The target is an F-box domain-containing protein from the Brassicaceae. Its site combines an exposed strand edge, a group of hydrophobic side chains beside it, and surrounding loops rich in aromatic and charged residues.

Target sequence: MASMSMSSREKRRKRKREPTPASNPTPASTPRWSSPIPSLPYDLVLLCVTRVSRLYYPTLSLVSKSFRSLVSSPELYKTRSLFGFTESCLYVCSESLGGSADWYTLCRKPDKTLKSGSSGYALARVPVPNSPSSVFRKVVAVGSNIYNIAMPTFLSVLPRVSILDCKSHSWIEAPSLPVELHSFSASVVDHKIYVAGFDHRLMKNSFEVFDTQTRVWDSFSSDKREERIKEKSVSIDGKFHVVTNEGVLAYDPKQGKWDMVVGGMCGLMCSDDYCVIGNVLYSVYEGVFKWYDTERRTWRDLQGLVGLPNITRRREFIRLGDYGGKMVVFWVHVIWTYYKKIWCAEISLERRPDTSEIWGKVE

The starting design is an 81-residue minibinder: MLKEVEDLYKKLVKEFKKNFGDEEKYLKQILKQFKIELREIKKIKDKKEKKYKEEILMPEMKYYLRFIKNGQNINIVSANL

The two are predicted to dock like this:
């Protein structure tokens, strides 16, 4: 089980941040040499770095300006894709007092020790967008980009969309959501972000879709749906699922058609958190992990979970995520009013064909 | 509607006293603003506008209630690179 410590204090200026910046003596002319290791051709160094996990790129960026330029270069990521060395890269958005957010990415600690059982994981800071404080936020990923859709506080304005380019860690602003939704759900189908919410001014549901390739919003759904949309959604089998006061609705973008999901999937409404991994919906409620069996239309216990910390304590909450097909679990333990301690664990998942059970193994 | 929003405000004040002892400047200002907005909503004569104002205040109050009780929320997401 991996453990990472992340603390939040009352002011953003008091945040602890490691690593130490690398010092590079003087700017060198890029035309005179382009290889981060002068004794090796640039192309060879590039190929070596493509085989290095992104977990180590923050450390490489501290070695020299040449390495920093390489690890953020479009050519590196194009090469990684061409040779099949792409990987899942985990990001954490941590909300602060007043509705702003800090962003982190998972990396390896630069400090190598002989400690047994240590994961060596840390969180490296990512630049934050220049955006107003928000009272509601949904975060989704499409390809190498992360989309932050946030409703600003105290204003009747449209939700704002900020895009993090994970290759460069740069932010750009996208067109705002075209309707005033003060809370909503968002989930990804293919390369589009589906958003559903209740428009309190018009007293009706609104259904909007963002095409990440064209960066244009459009409305979806020709059907009138009067079920009150809630703030939870998932994408399963290429369909957008959203929780309502009357159950779960599934929208099929290929047919443009809604259907009510039969069975117990609406139990998702009561979960503490949920995620989809490998097209399977997982949830946690009061420390009990379950997965939704679409064939049996029921929630089933996730088997084999041993070695997890006691997560039934008061002042704890859990967040779940997909990390390369494994489940990542974050426990947040409130120690003081302003201080929280966070642990994480990776759980590998296996469906056993003879029992049709899904088993987890804490790593 | 107004009753539901007022109940949520009372819960906010209770939790703020419990967790911060009424001493955190930013949250204190936020609660004052909520009180002002509730007072102004009572003055609204148009029923549609009154209901709208009540409904949009709810998500904002729920956000601060979660923050007061639990502190920093986190979101986890993975990109493919």
């Amino acid at each position: 089980m991996a453990s990472m410590s992340m603390s939040s204090r009352e002011k953003r200026r008091k945040r602890k941040r490691e690593p130490t910046p690398a010092s590079n003596p003087t700017p060198a002319s890029t035309p005179r040499w382009s290889s981060p290791i002068p004794s090796l051709p640039y192309d060879l160094v590039l190929l070596c770095v493509t085989r290095v996990s992104r977990l180590y790129y923050p450390t490489l960026s501290l070695v020299s300006k040449s390495f920093r330029s390489l690890v953020s270069s479009p050519e590196l990521y194009k090469t990684r894709s061409l040779f099949g060395f792409t990987e899942s890269c985990l990001y954490v958005c941590s909300e602060s007092l007043g509705g702003s957010a800090d962003w982190y990415t998972l990396c390896r600690k630069p400090d190598k020790t002989l400690k047994s059982g240590s994961s060596g994981y840390a969180l490296a800071r990512v630049p934050v967008p220049n955006s107003p404080s928000s009272v509601f936020r949904k975060v989704v990923a499409v390809g190498s980009n992360i989309y932050n859709i946030a409703m600003p506080t105290f204003l009747s304005v449209l939700p704002r969309v900020s895009i993090l380019d994970c290759k460069s860690h740069s932010w750009i602003e996208a067109p705002s959501l075209p309707v005033e939704l003060h809370s909503f759900s968002a989930s990804v189908v293919d390369h589009k972000i589906y958003v559903a919410g209740f428009d309190h001014r018009l007293m009706k549901n609104s259904f909007e879709v963002f095409d990440t390739q064209t960066r244009v919003w459009d409305s979806f759904s020709s059907d009138k749906r009067e079920e009150r949309i809630k703030e939870k959604s998932v994408s399963i089998d290429g369909k957008f699922h959203v929780v309502t006061n009357e159950g779960v609705l599934a929208y099929d973008p290929k047919q443009g058609k809604w259907d009510m999901v039969v069975g117990g999937m609406c139990g998702l409404m009561c979960s503490d958190d949920y995620c989809v991994i490998g097209n399977v919906l997982y949830s946690v409620y009061e420390g009990v992990f379950k997965w939704y069996d679409t064939e049996r239309r029921t929630w089933r216990d996730l088997q084999g979970l041993v070695g997890l910390p006691n997560i039934t304590r008061r002042r704890e909450f859990i967040r779940l995520g997909d990390y390369g097909g494994k489940m990542v679990v974050f426990w947040v333990h409130v120690i003081w009013t302003y201080y929280k301690k966070i642990w994480c664990a990776e759980i590998s998942l296996e469906r056993r064909p003879d029992t049709s059970e899904i088993w987890g193994k804490v790593e | 509607m107004l009753k539901e929003v007022e109940d949520l405000y009372k819960k906010l004040v209770k939790e703020f006293k419990k967790n911060f002892g009424d001493e955190e400047k930013y949250l204190k200002q936020i609660l004052k603003q909520f009180k002002i907005e509730l007072r102004e909503i009572k003055k609204i004569k148009d029923k549609k506008e009154k209901k709208y104002k009540e409904e949009i205040l709810m998500p904002e109050m729920k956000y601060y209630l979660r923050f007061i009780k639990n502190g920093q929320n986190i979101n986890i997401v993975s990109a493919n690179l």

All structures here are computed, as is every gain or loss in binding, and none has been checked by experiment.

The binder has three helices and a C-terminal strand. That strand, I74 to L81, pairs backbone to backbone with target E87, C89, Y91 and C93. Helix 3 lies across the target loops bearing V135, H182 and H200, helix 2 leans on target L97 and F154, and helix 1 reaches target T337. Each mutant is built on the best binder so far, the incumbent, and compared with it.

The first mutant carries F20H, K51E and F67W. Binder F20, in helix 1, rests on target T337; in helix 3, K51 grazes target M203 and F67 sits against target S96 and L97. Predicted binding is about the same, so the start remains the incumbent. H20 has no stable partner, E51 stays peripheral, and W67 keeps the old contacts while adding target E95. Position 67 seems to accept a larger ring, though opposing effects could be cancelling.

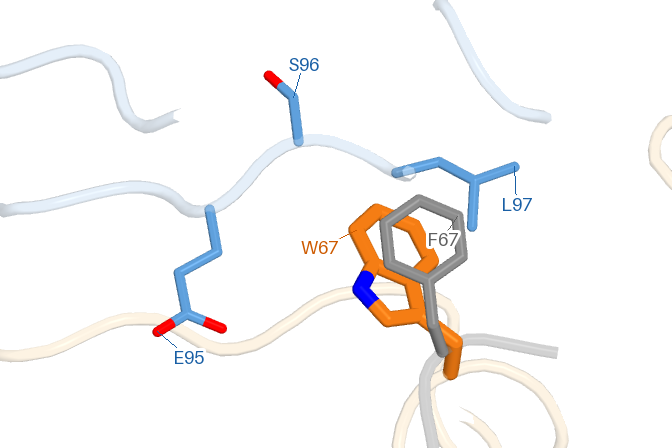
F67W beside target E95, S96 and L97, with the old side chain gray, the new one orange and target residues blue. Here and below, any dashes link polar atoms that lie close in one sampled model; the text goes by what most predictions agree on, which may be fewer bonds.

P59V replaces a helix 3 proline that only brushes target H182. The mutant is a better predicted binder and becomes the incumbent. Valine settles against target H182 and H200, while binder Y63 leaves target V135 for F136, M151 and a hydrogen bond to E231. Proline cannot donate a backbone hydrogen bond, so removing it probably gives a more regular helix as well as closer packing.

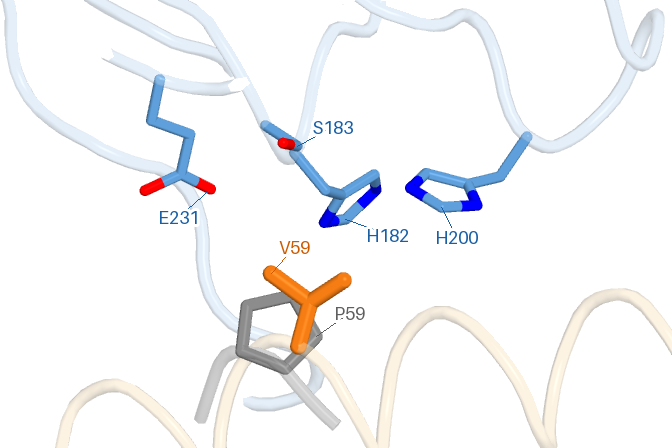
P59V with target H182, S183, H200 and E231.

E60D shortens a helix 3 acid that touches target T153 and F154 and hydrogen-bonds to the backbone of the latter. The replacement is expected to make little difference and is not kept. Aspartate gives up the packing against target F154 but retains the other interactions, which may be why either length serves.

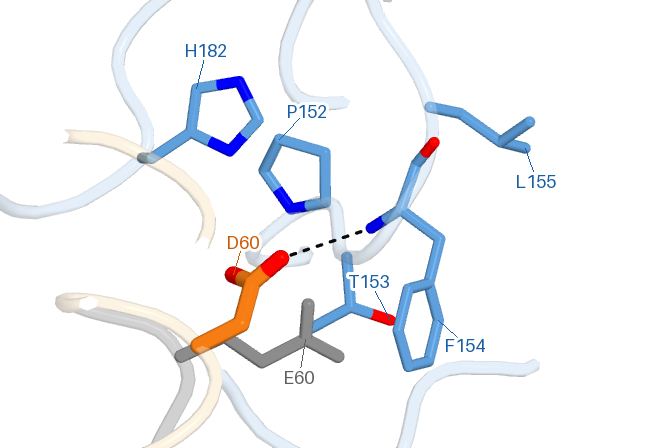
E60D beside the target loop from P152 to L155.

Next come I56S and N80E. Binder I56, in helix 3, contacts target H182 and H200, and N80, in the strand, pairs its backbone with target G143 and S144. Predicted binding is much weaker, and both are dropped. S56 leaves the histidines for target L155; E80 touches target S88 and keeps only the G143 pairing. Lost hydrophobic packing is a plausible cause, and so is placing an acid near target E87.

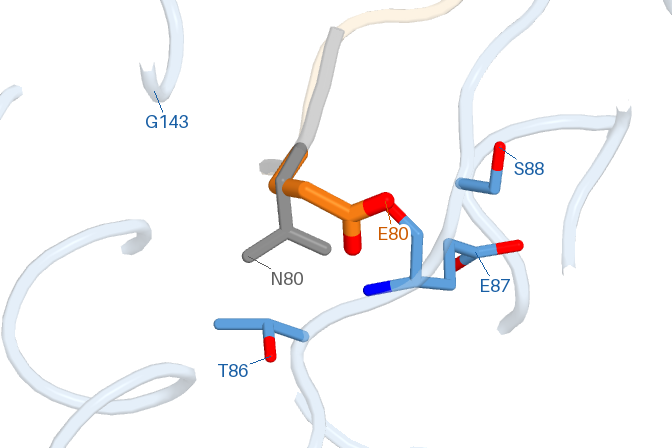
N80E with target T86, E87, S88 and G143.

F20Y and N80H change a phenylalanine that now just skims target R315 and T337, and the asparagine paired with target G143 and S144. Together they are predicted to stabilize the complex, and both are carried forward. Y20 hydrogen-bonds to target R315, as does the backbone of binder I68. H80 lies against target T86 and E87, bonding to the first and to the backbone of the second. Both rings appear to supply useful polar groups, and neither can take sole credit.

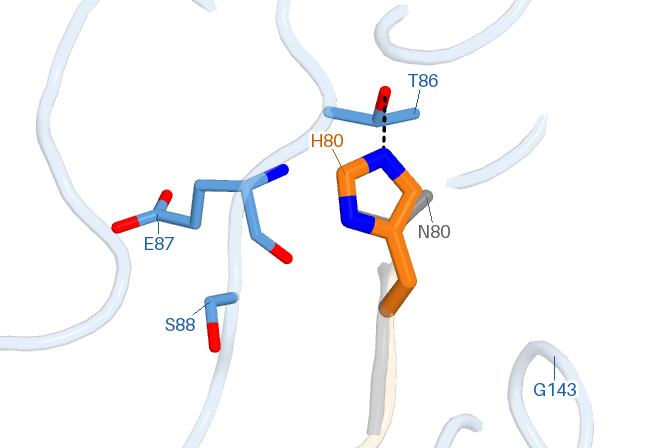
N80H with target T86, E87, S88 and G143.

I56V trims one carbon from the isoleucine resting on target H182 and H200. Predicted binding is essentially unchanged, and the incumbent stands. Valine loses target H200 but holds H182, which serine did not. A small branched hydrophobe seems sufficient here.

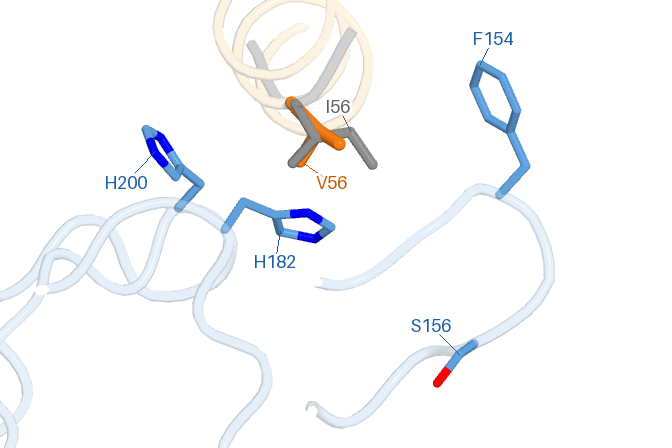
I56V with target F154, S156, H182 and H200.

Another mutant combines I56V with Y64W and K69I, all in helix 3. Binder I56 meets the same two histidines, Y64 touches target F136, and K69 has marginal contact with target R314 and R315. This mutant is predicted to bind better and takes over as the incumbent. W64 spreads across target L97, V135, F136 and T153 and hydrogen-bonds to T153; V56 keeps target H182, and I69 only grazes target R315. Since I56V alone was neutral, the broad indole on a hydrophobic patch is the likeliest explanation, although removing a lysine near two arginines may contribute.

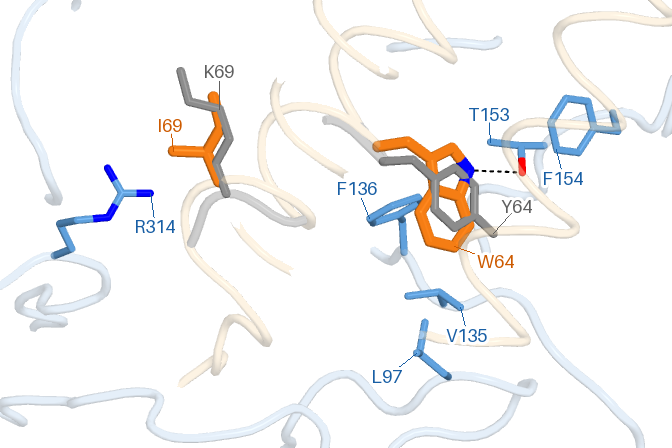
Y64W and K69I with target L97, V135, F136, T153 and R314.

Q33R, Y63R and G71I are tried together. Binder Q33, in helix 2, touches target F154; Y63 lies on target F136 and M151 and bonds to E231; G71, in the loop before the strand, is barely within reach of target E95, R315 and V334. The result is a poorer predicted binder and is set aside. R33 keeps its partner, R63 forms a salt bridge with target E231, and I71 presses on target R315 and V334. However, binder Y20 loses target R315 and binder V59 loses target H182. Bulk at position 71 may displace that arginine, and the new salt bridge does not rescue the combination.

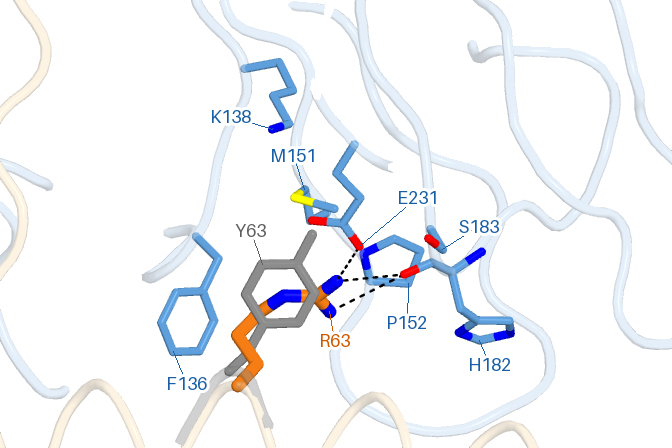
Y63R with target F136, M151, H182 and E231.

The next mutant has Y52D, F67L and G71E. In helix 3, binder Y52 hydrogen-bonds to target E180 and H182 and rests on H200 and R201, while binder F67 covers target E95, L97, V135 and F136. G71 makes only its glancing contacts. The set is predicted to destabilize the complex greatly and is discarded. D52 has no lasting contact, L67 retains only target F136, and E71 hardly reaches target R315. Removing two well-seated rings probably explains much of the loss. Binder Y20 also parts from target R315, as it did when isoleucine replaced the glycine.

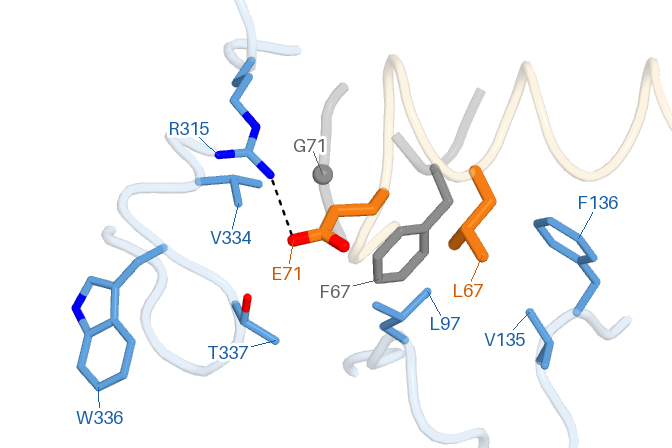
F67L and G71E with target L97, V135, F136 and R315.

Y63L and I74L alter the tyrosine bonded to target E231 and a strand isoleucine nestled among target V92, S94, R319, F330 and V332. The pair is expected to hurt binding, so the incumbent stays. L63 keeps target F136 and M151 but has no hydroxyl for E231. L74 trades target R319 and F330 for I342. Either the missing hydrogen bond or the altered branching could be responsible.

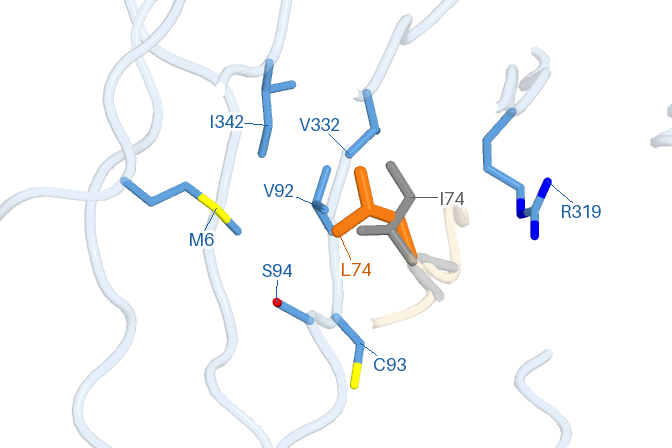
I74L with target V92, S94, R319, V332 and I342.

I30N and I68L replace a helix 2 isoleucine lying on target F154 and a helix 3 isoleucine whose backbone bonds to target R315. Predicted binding is weaker, and neither is kept. N30 loses its contact, whereas L68 preserves the backbone bond. Binder N19 switches from target R314 to R315, which binder Y20 releases. A polar amide probably suits the target phenylalanine less well, though the helix 1 changes may also matter.

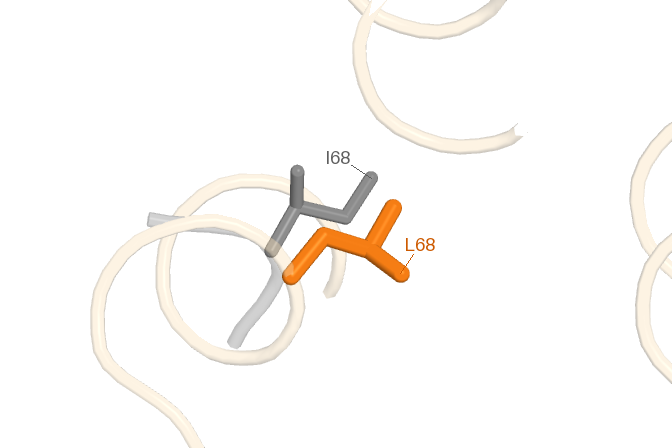
I68L, with no target residue near enough to be drawn.

E55Q neutralizes a helix 3 glutamate that touches target H200 and M203 and forms a salt bridge with R228. The mutant is predicted to bind about as well as the incumbent, which is retained. Glutamine keeps the packing without the salt bridge, suggesting that this charge pair adds little.

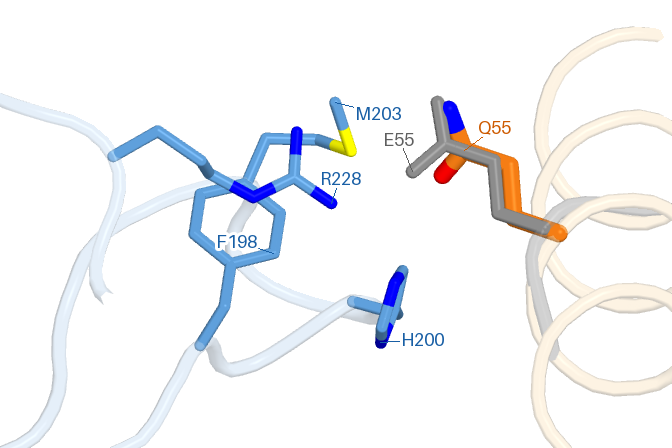
E55Q with target F198, H200, M203 and R228.

I74L is now paired with Y26F. Binder Y26, in helix 2, contacts target L97 and G98, and I74 occupies the pocket that includes target R319 and F330. This mutant is predicted to bind worse and is not adopted. F26 keeps both partners, but L74 again loses target R319 and F330, and binder W64 loses target T153 in both L74 mutants. The repetition points toward position 74, where isoleucine's branching near the backbone suits a strand, although I74L is not tested alone.

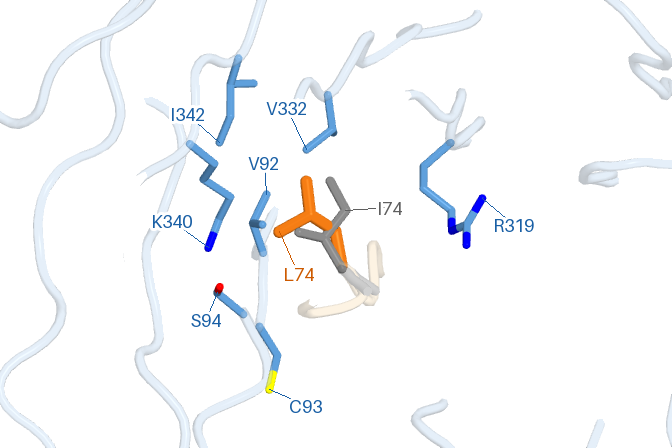
I74L with target V92, C93, S94, R319 and V332.

K18W, N75A and V77Y follow. Binder K18, in helix 1, sits near the like charge of target R314. In the strand, N75 touches target C93 and V139, and V77 fits among target V139, V140, A141 and I146. The mutant is a far poorer predicted binder, leaving the incumbent in place. W18 scarcely meets the arginine. Backbone pairing survives, but A75 loses its side-chain contacts and Y77 keeps only target V139 while reaching W103. Tyrosine is probably too large for the valine's pocket, and alanine may leave a gap.

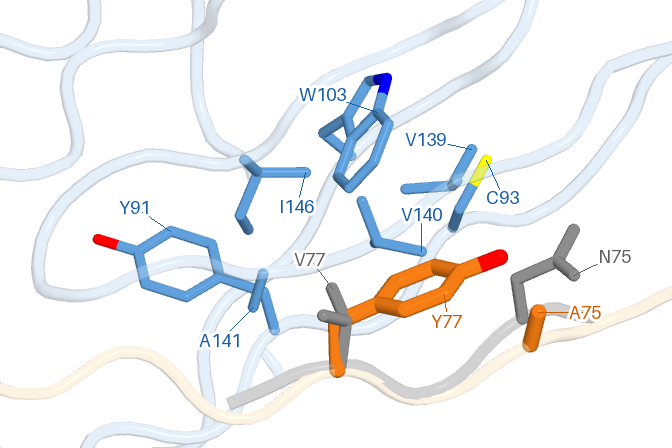
V77Y and N75A with target Y91, C93, W103, V139 and I146.

Q72W changes a loop glutamine that touches target E95 and T337 and bonds to the backbone of T337. It is expected to hurt binding severely and is rejected. Tryptophan contacts target E95, S96, L97, V135 and V334 but abandons T337. Binder Y52 and W64 also lose their hydrogen bonds to target H182 and T153, respectively. The ring may crowd a patch already filled by binder W64 and F67, shifting helix 3.

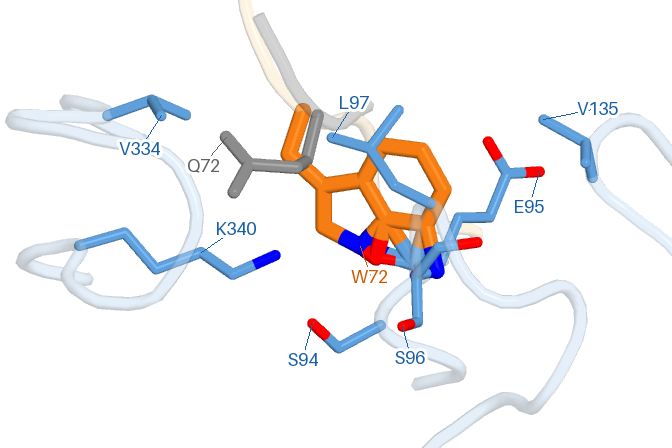
Q72W with target E95, S96, L97, V135 and V334.

The best design overall carries F20Y, I56V, P59V, Y64W, K69I and N80H, and its predicted binding is much stronger than that of the start, with a confidently modelled interface.

Final sequence: MLKEVEDLYKKLVKEFKKNYGDEEKYLKQILKQFKIELREIKKIKDKKEKKYKEEVLMVEMKYWLRFIINGQNINIVSAHL

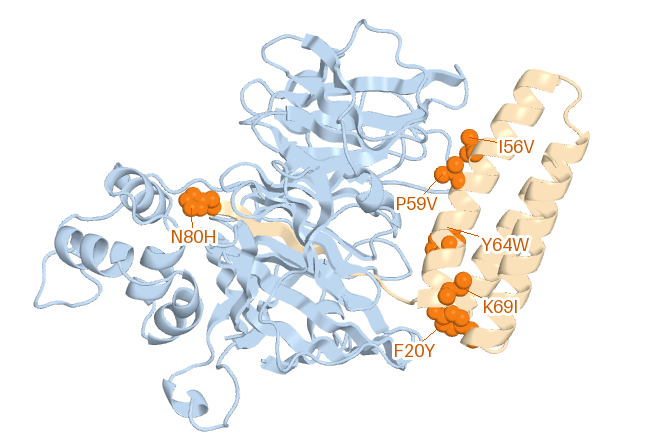
The final complex, with the target pale blue, the binder pale orange and side chains that differ from the start as orange spheres.

Against this target, the predictions favor a binder strand paired along target E87 to C93, with isoleucine at binder position 74, a compact valine at 77, and histidine rather than an acid at 80. On helix 3 they favor small hydrophobes at 56 and 59, with no proline at 59, and a set of aromatic side chains: Y52 for target E180 and H182, Y63 for target E231, and W64 and F67 over target L97, V135 and F136. At the edges they favor a hydrophobe at 30 against target F154 and a tyrosine at 20 bonded to target R315. Most of these preferences are inferred from combined replacements. Single replacements indicate that acid length at 60 and charge at 55 matter little. The predictions argue against stripping rings from helix 3, making its hydrophobic contacts polar, or adding bulk at binder G71, Q72 and V77.